Designing a nanobody against a four-helix bundle protein

The target was a four-helix bundle protein from Labilithrix luteola, or possibly one domain of it. Its site spanned helical surfaces and adjoining loops, mixing hydrophobic and basic side chains.

Target sequence: MLIKELAPIAEAIGRHDADLARQLRRAMSSVPLNVSEGAAQRGARRNSHYSIALGSAREALSALRTAAAWGYVPEPSADIIDRFDKVTATLYVIAQR

Starting nanobody sequence: QVQLQESGGGLVQAGGSLRLSCAASGSVSSLDEVTWYRQAPGKQREWVATMFDEDYEFYASSVEGRFTLSRDNAKNTVYLQMNSLKPEDTAVYYCNLPYGSGSYWGQGTQVTVSS

Computed backbone of the complex, before any changes:
């Protein structure tokens, strides 16, 4: 699961930048929480929650790439990038239904 | 109209496994989004997991790593594989298929996990 794989990376980031680690953790947690809210809603509120989940996934990837650019952690693996790409592509489609 | 029928519930000891099925019949064009909910006695209905047509799944934190969604499109059926079951998982499990501004619900299947 993507959150489980990112937990130790967030811990490593936190040794250098606690605020960036907090941002990553919050963004990753926000994804499934907004999917659960969207699933319980209808119409525009459903789409709004799915759009928030998409934004949160993009924010998480940006935080991870920022941490790597500062040298706090290695560049994300191709597997992690592929998983983010799949998650964001899926959320993009469902948010526009 | 679409009918949803859950099955596969039962009594199981803690640590055991069950596989629930949600079979869709009638005028089913696609299973674009299928959600499992559960409801324990005296509690509010709780989100468990959602599967999208792109075969991506999201899980509640309480079940993540233990429950897995899958589907069989030939049978218009979504499965919820439940492993490492706990007494807290005891509930009636419902599947849900959104439709326009409403949704279809199944009748539910009882899962009872004994300690």
């Amino acid at each position: 699961m993507l959150i489980k794989e990112l937990a130790p990376i967030a811990e490593a980031i936190g040794r250098h930048d606690a605020d960036l680690a907090r941002q990553l953790r919050r963004a990753m947690s926000s994804v499934p929480l907004n999917v659960s809210e969207g699933a319980a809603q209808r119409g525009a509120r459903r789409n709004s929650h799915y759009s928030i989940a998409l934004g949160s996934a993009r924010e998480a990837l940006s935080a991870l790439r920022t941490a790597a650019a500062w040298g706090y952690v290695p560049e994300p693996s191709a597997d992690i990038i592929d998983r983010f790409d799949k998650v964001t592509a899926t959320l993009y489609v469902i948010a526009q239904r | 109209q679409v009918q949803l029928q859950e099955s596969g519930g039962g009594l199981v000891q803690a640590g055991g496994s069950l596989r629930l099925s949600c079979a869709a019949s009638g005028s089913v064009s696609s299973l674009d989004e299928v959600t499992w909910y559960r409801q324990a006695p005296g509690k509010q209905r709780e989100w468990v997991a959602t599967m999208f047509d792109e075969d991506y799944e999201f899980y509640a934190s309480s079940v993540e790593g233990r429950f897995t969604l899958s589907r069989d499109n030939a049978k218009n059926t979504v499965y919820l594989q439940m492993n490492s079951l706990k007494p807290e998982d005891t509930a009636v499990y419902y599947c849900n298929l959104p439709y326009g501004s409403g949704s279809y619900w199944g009748q539910g299947t009882q899962v009872t996990v004994s300690s």

All structures were modeled, so every binding effect described here is a prediction rather than a measurement. Residues are numbered sequentially along each chain, without an antibody numbering scheme. Mutations were made only in the binder, and each variant was compared with the baseline, the best design up to that point.

The p.Glu54Asp and p.Tyr59Leu variant was predicted to reduce affinity, and its position on the target was uncertain. In the binder's CDR2, Glu54 had lacked a steady contact, while Tyr59 had rested against target Met1. Losing the aromatic ring may have mattered, but the two effects could not be separated.

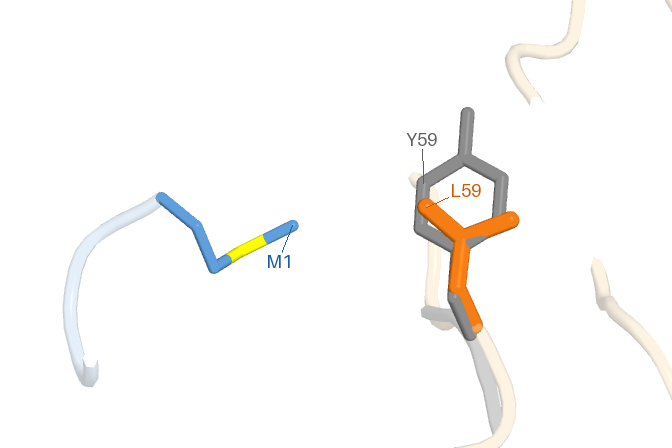
The p.Tyr59Leu mutation is overlaid on the earlier pose near Met1, with the old side chain gray, the new one orange and target residues blue. Only one of the repeated predictions is pictured each time, with dashes for its possible hydrogen bonds; a bond that most other predictions lack is treated as absent in the text.

Together, p.Pro98Lys and p.Ser103Glu in CDR3 seemed to enhance predicted affinity. Lys98 kept the proline's contact with target Arg46 and added a hydrogen bond to the backbone of target Ala39. Glu103 lay against target Arg42, where serine had made no steady contact. Longer reach and an acid near arginine could both have helped. This variant became the baseline.

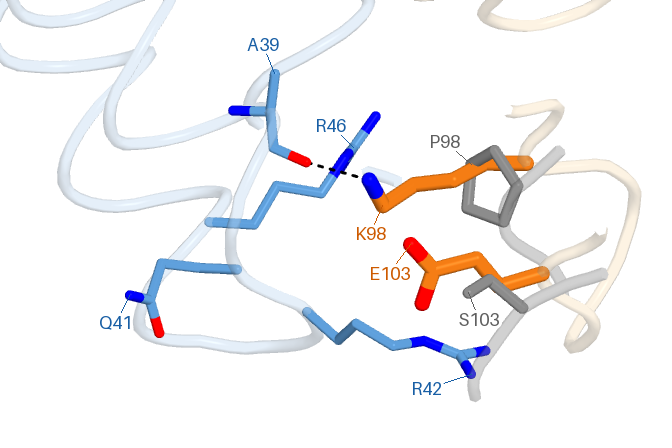
The p.Pro98Lys and p.Ser103Glu mutations are shown with target Ala39, Gln41, Arg42 and Arg46.

With p.Tyr56Val, p.Tyr59Gln and p.Ser101Gly, the binder was predicted to hold the target much more firmly. In CDR2, Val56 covered target Lys86, Val87 and Thr90 as tyrosine had, and Gln59, like its predecessor, only grazed target Pro32. In CDR3, Gly101 preserved a backbone hydrogen bond to target Arg42. Elsewhere, binder Asp32 gained a salt bridge to target Arg97, suggesting that the smaller side chains let the binder settle differently. All three mutations were carried forward.

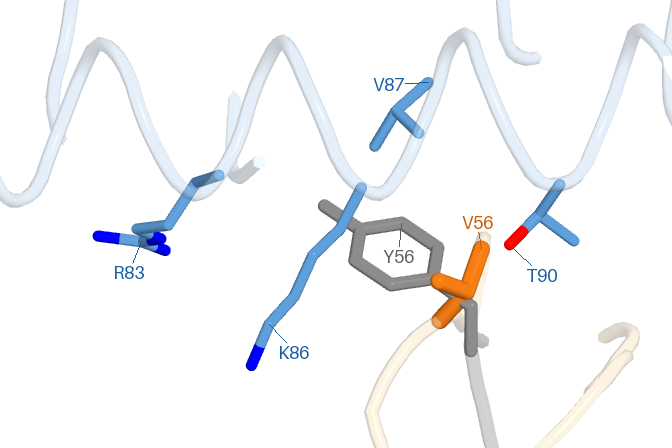
The p.Tyr56Val mutation is shown with target Arg83, Lys86, Val87 and Thr90.

Applied to this baseline, p.Phe58Tyr and p.Lys98Glu strongly disfavored predicted binding, leaving no reliable model of the complex. Binder Phe58, in CDR2, had occupied a hydrophobic patch formed by target Val31, Pro32, Val35 and Val87, where a hydroxyl might be costly to bury. Glutamate at position 98 could not donate lysine's hydrogen bond to the target backbone. Either change could have been responsible.

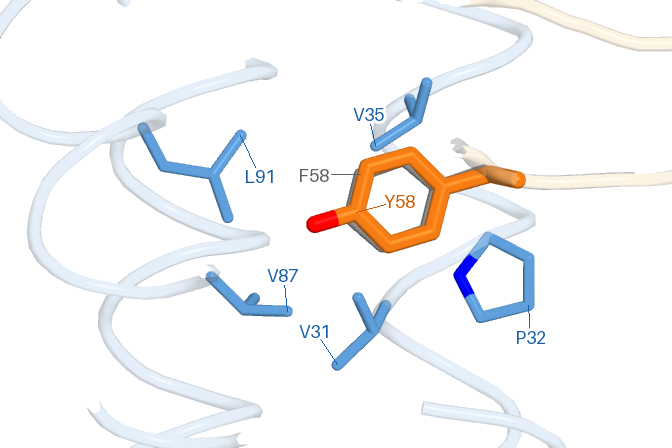
The p.Phe58Tyr mutation is overlaid on the earlier pose beside target Val31, Pro32, Val35, Val87 and Leu91.

Introducing p.Phe52Trp and p.Lys98Arg gave much looser predicted binding. In CDR2, Trp52 retained phenylalanine's contacts with target Val35, Tyr50, Thr90 and Ile94 but lost Leu91. Arg98 hydrogen-bonded to the target backbone at Ala39 and Gln41, yet brought its positive charge close to target Arg46. The Asp32 salt bridge and Gly101 hydrogen bond also disappeared, so extra bulk, repulsion or both may have displaced the binder.

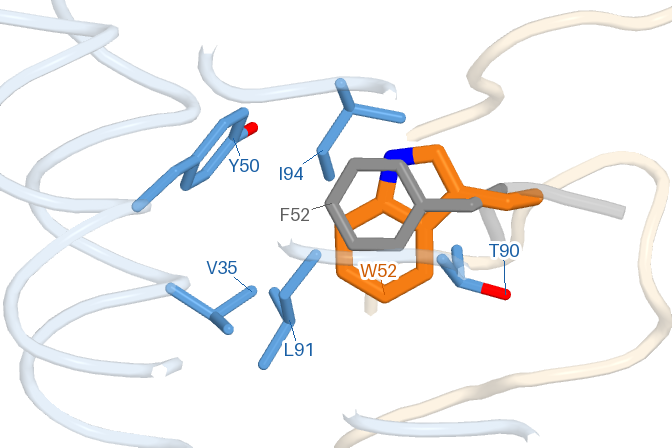
The p.Phe52Trp mutation is shown with target Val35, Tyr50, Thr90, Leu91 and Ile94.

In the modeled complex, p.Thr35Lys in CDR1 was a strongly affinity-reducing change. Threonine had only brushed target Ala39, whereas lysine pressed against it and hydrogen-bonded to its backbone. However, the binder's framework Tyr37 lost its own bond to that backbone, Lys98 left target Arg46, and the Asp32 salt bridge broke. Although binder Phe58 gained contact with target Leu91, the long lysine apparently disrupted more than it added.

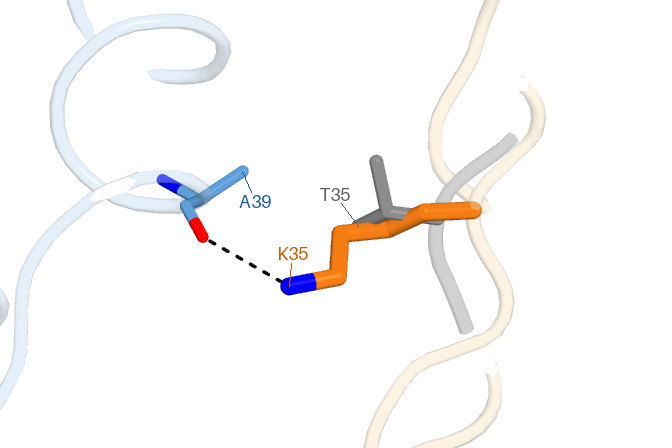
The p.Thr35Lys mutation is shown with target Ala39.

The CDR2 pair p.Asp53Asn and p.Phe58Ser seemed to diminish predicted affinity greatly, and the binder could not be placed with confidence. Asp53 had made only marginal contact with target Thr90. Replacing Phe58 with a small polar residue probably left the hydrophobic patch uncovered, although the lost charge at position 53 may also have contributed.

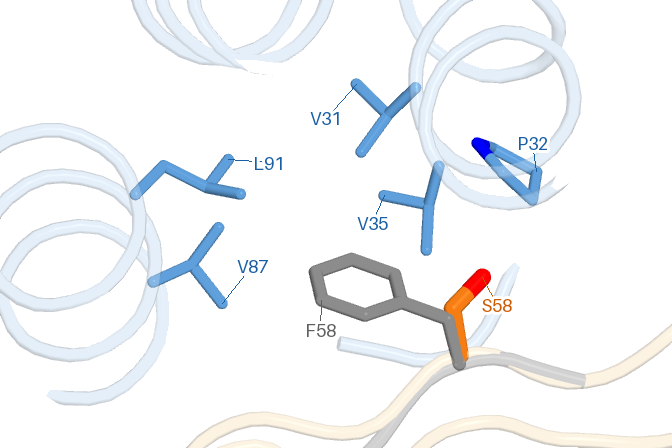
The p.Phe58Ser mutation is overlaid on the earlier pose beside target Val31, Pro32, Val35, Val87 and Leu91.

With p.Glu33Phe alone, the binder was predicted to hold the target far less firmly, in no dependable orientation. This CDR1 glutamate had formed a salt bridge with target Arg46 and had both hydrogen-bonded to and lain against target Tyr50. Phenylalanine could supply neither polar interaction, suggesting that the carboxylate was an anchor.

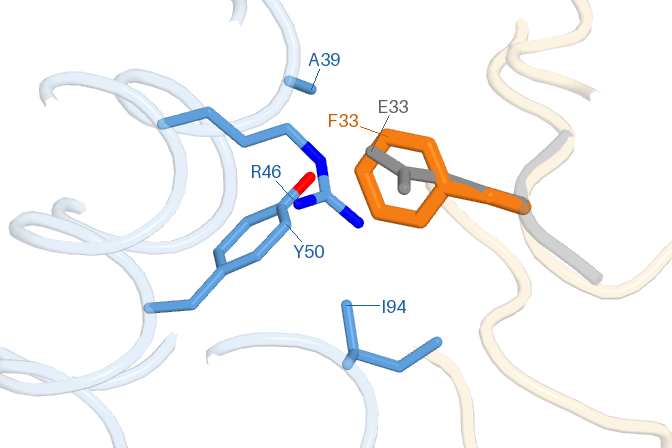
The p.Glu33Phe mutation is overlaid on the earlier pose beside target Ala39, Arg46, Tyr50 and Ile94.

In CDR3, p.Lys98Ala and p.Gly101Ser strongly disfavored binding in the model. Alanine lost the hydrogen bond to target Ala39 and scarcely reached target Arg46, while Ser101 no longer held target Arg42. Serine had made that backbone bond in earlier designs, so shortening residue 98 may have loosened the whole loop.

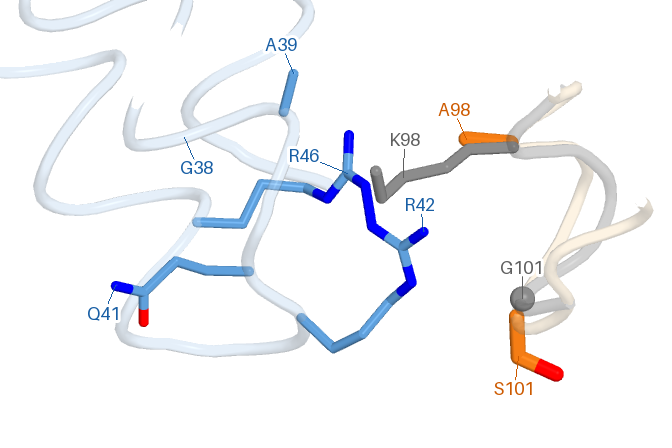
The p.Lys98Ala and p.Gly101Ser mutations are shown with target Gly38, Ala39, Gln41, Arg42 and Arg46.

Introducing p.Glu33Leu, p.Gly101Ser and p.Glu103Asn led to much looser predicted binding and an unresolved binding mode. The mutations removed the acids facing target Arg46 and Arg42 and altered the residue whose backbone bonded to Arg42. Leucine, like phenylalanine, could not replace the polar interactions of binder Glu33, though its share of the loss was unknown.

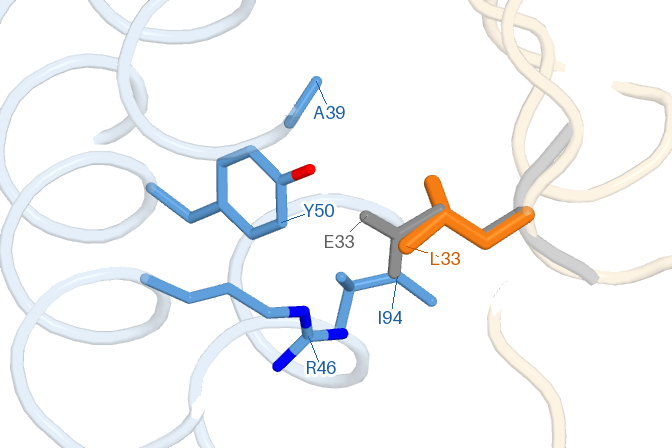
The p.Glu33Leu mutation is overlaid on the earlier pose beside target Ala39, Arg46, Tyr50 and Ile94.

The CDR2 variant p.Thr50Asn was computed to be affinity-reducing. Both side chains touched target Val35, so the contacts did not explain the difference. Threonine's methyl group may simply have suited this nonpolar neighbor better than an amide did.

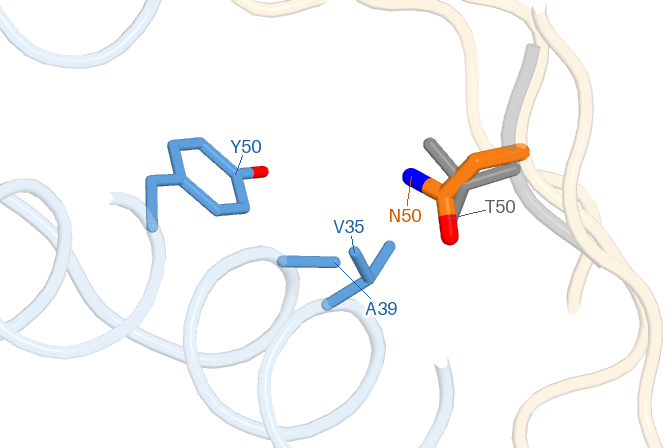
The p.Thr50Asn mutation is shown with target Val35, Ala39 and Tyr50.

The mutation p.Val56Ala seemed to diminish modeled affinity sharply. Alanine kept contact with target Thr90 but lost Lys86 and Val87. Binder Phe58 picked up target Leu91, while the Asp32 salt bridge was lost. Since tyrosine and valine had both spanned this surface, alanine was probably too small.

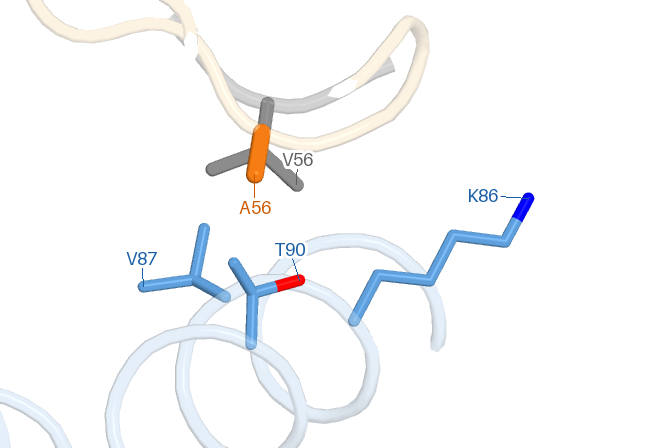
The p.Val56Ala mutation is shown with target Lys86, Val87 and Thr90.

With p.Val34Met in CDR1, the binder was expected to hold the target more firmly. Neither side chain made a steady target contact, but binder Lys98 gained a hydrogen bond to the backbone of target Gln41. Any benefit was presumably indirect, perhaps through repacking within the nanobody. This variant became the baseline.

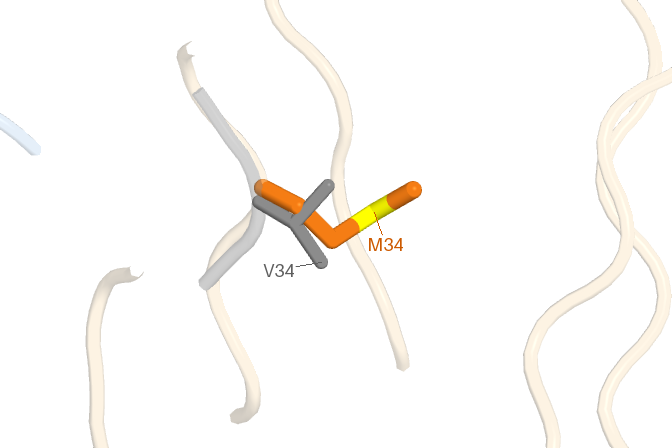
The p.Val34Met mutation is shown, with no target residue near enough to be drawn.

Applied to the new baseline, p.Asp32Asn, p.Glu33Gln and p.Glu103Ser heavily disfavored predicted binding, and no trustworthy complex emerged. The original acids had met target Arg97, Arg46 and Arg42, respectively. The amides preserved approximate shape without charge, which suggested that charge complementarity mattered, although no single position was isolated.

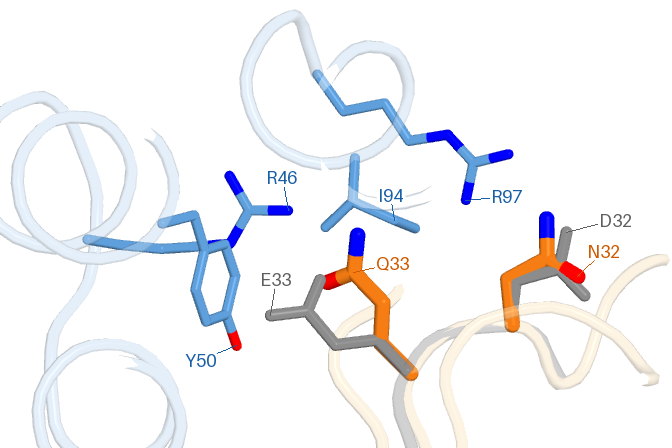
The p.Glu33Gln and p.Asp32Asn mutations are overlaid on the earlier pose beside target Arg46, Tyr50, Ile94 and Arg97.

Introducing p.Phe52Gln, p.Val56Ile and p.Gly102Gln produced far looser modeled binding. Gln52 retained only target Ile94 from phenylalanine's broad footprint. Ile56 kept valine's contacts, and CDR3 residue 102 still only skimmed target Arg42. Binder Trp47 and Phe58 gained packing, but Asp53 lost a hydrogen bond to target Thr90, Asp55 its packing against target Lys86, and Glu103 its contact with target Arg42. Removing the aromatic ring was the likeliest cause.

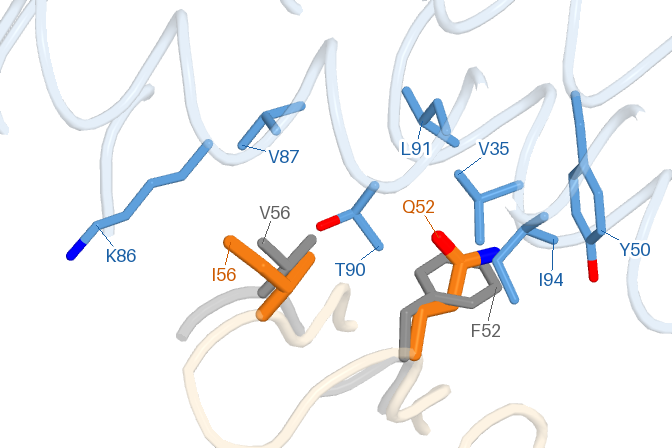
The p.Phe52Gln and p.Val56Ile mutations are shown with target Val35, Tyr50, Lys86, Val87, Thr90, Leu91 and Ile94.

The p.Asp32Asn, p.Glu33Ser and p.Asp53Glu variant was predicted to reduce affinity severely, with its placement left in doubt. It removed the charges paired with target Arg97 and Arg46 and lengthened the side chain bonded to target Thr90. The result was consistent with a need for acids in CDR1, without clearing Glu53.

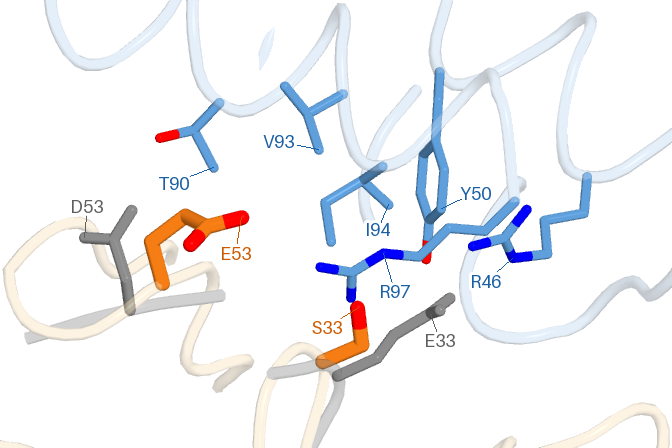
The p.Glu33Ser and p.Asp53Glu mutations are overlaid on the earlier pose beside target Arg46, Tyr50, Thr90, Val93, Ile94 and Arg97.

Together, p.Asp53Ser and p.Phe58Pro seemed to diminish predicted affinity greatly, and the model found no convincing arrangement. Serine might not reach target Thr90 as aspartate had. Proline removed the aromatic ring from the patch around target Val31 and Val35 and may also have distorted the binder's backbone.

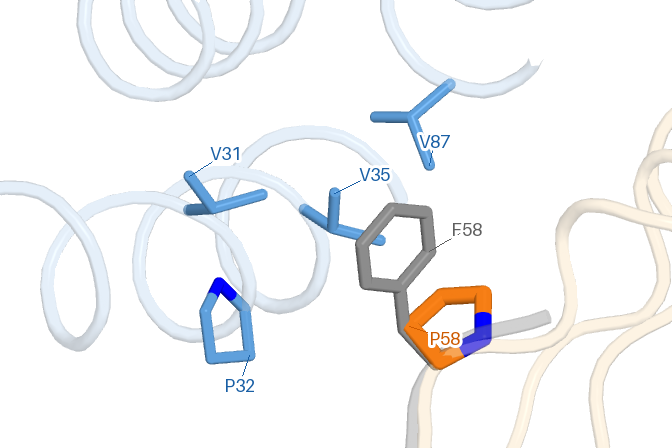
The p.Phe58Pro mutation is overlaid on the earlier pose beside target Val31, Pro32, Val35 and Val87.

The best design combined p.Val34Met, p.Tyr56Val, p.Tyr59Gln, p.Pro98Lys, p.Ser101Gly and p.Ser103Glu. It was predicted to bind far better than the starting nanobody, through a confidently modeled interface.

Final nanobody sequence: QVQLQESGGGLVQAGGSLRLSCAASGSVSSLDEMTWYRQAPGKQREWVATMFDEDVEFQASSVEGRFTLSRDNAKNTVYLQMNSLKPEDTAVYYCNLKYGGGEYWGQGTQVTVSS

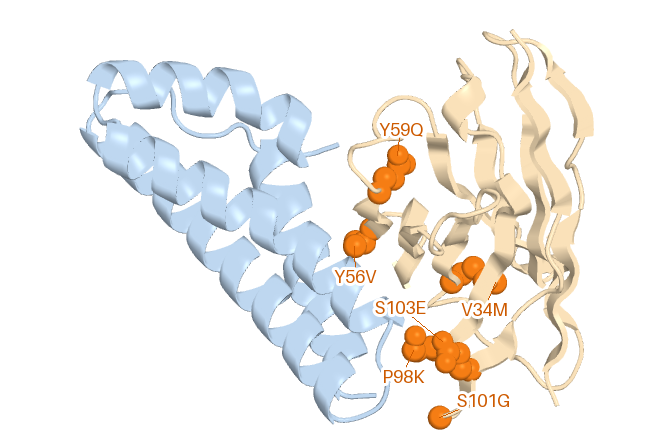
The whole final complex is shown with the target pale blue, the binder pale orange and side chains that differ from the start as orange spheres.

Overall, the predictions favored a hydrophobic center bordered by acids. Binder Phe52 and Phe58 covered the nonpolar surface around target Val35, Val87 and Leu91, with Val56 beside them and Thr50 preferred to asparagine. Binder Glu33 anchored target Arg46 and Tyr50, while Asp32, Asp55 and Glu103 faced target Arg97, Lys86 and Arg42, and Asp53 bonded to target Thr90. Binder Tyr37, Lys98 and Gly101 supplied hydrogen bonds along the target's Ala39 to Arg42 segment, with Met34 apparently helping indirectly. The models argued against lysine at binder position 35, alanine at 56 and loss of the acid at 33. They also disfavored replacing either phenylalanine or Lys98, although those changes were tested only alongside others.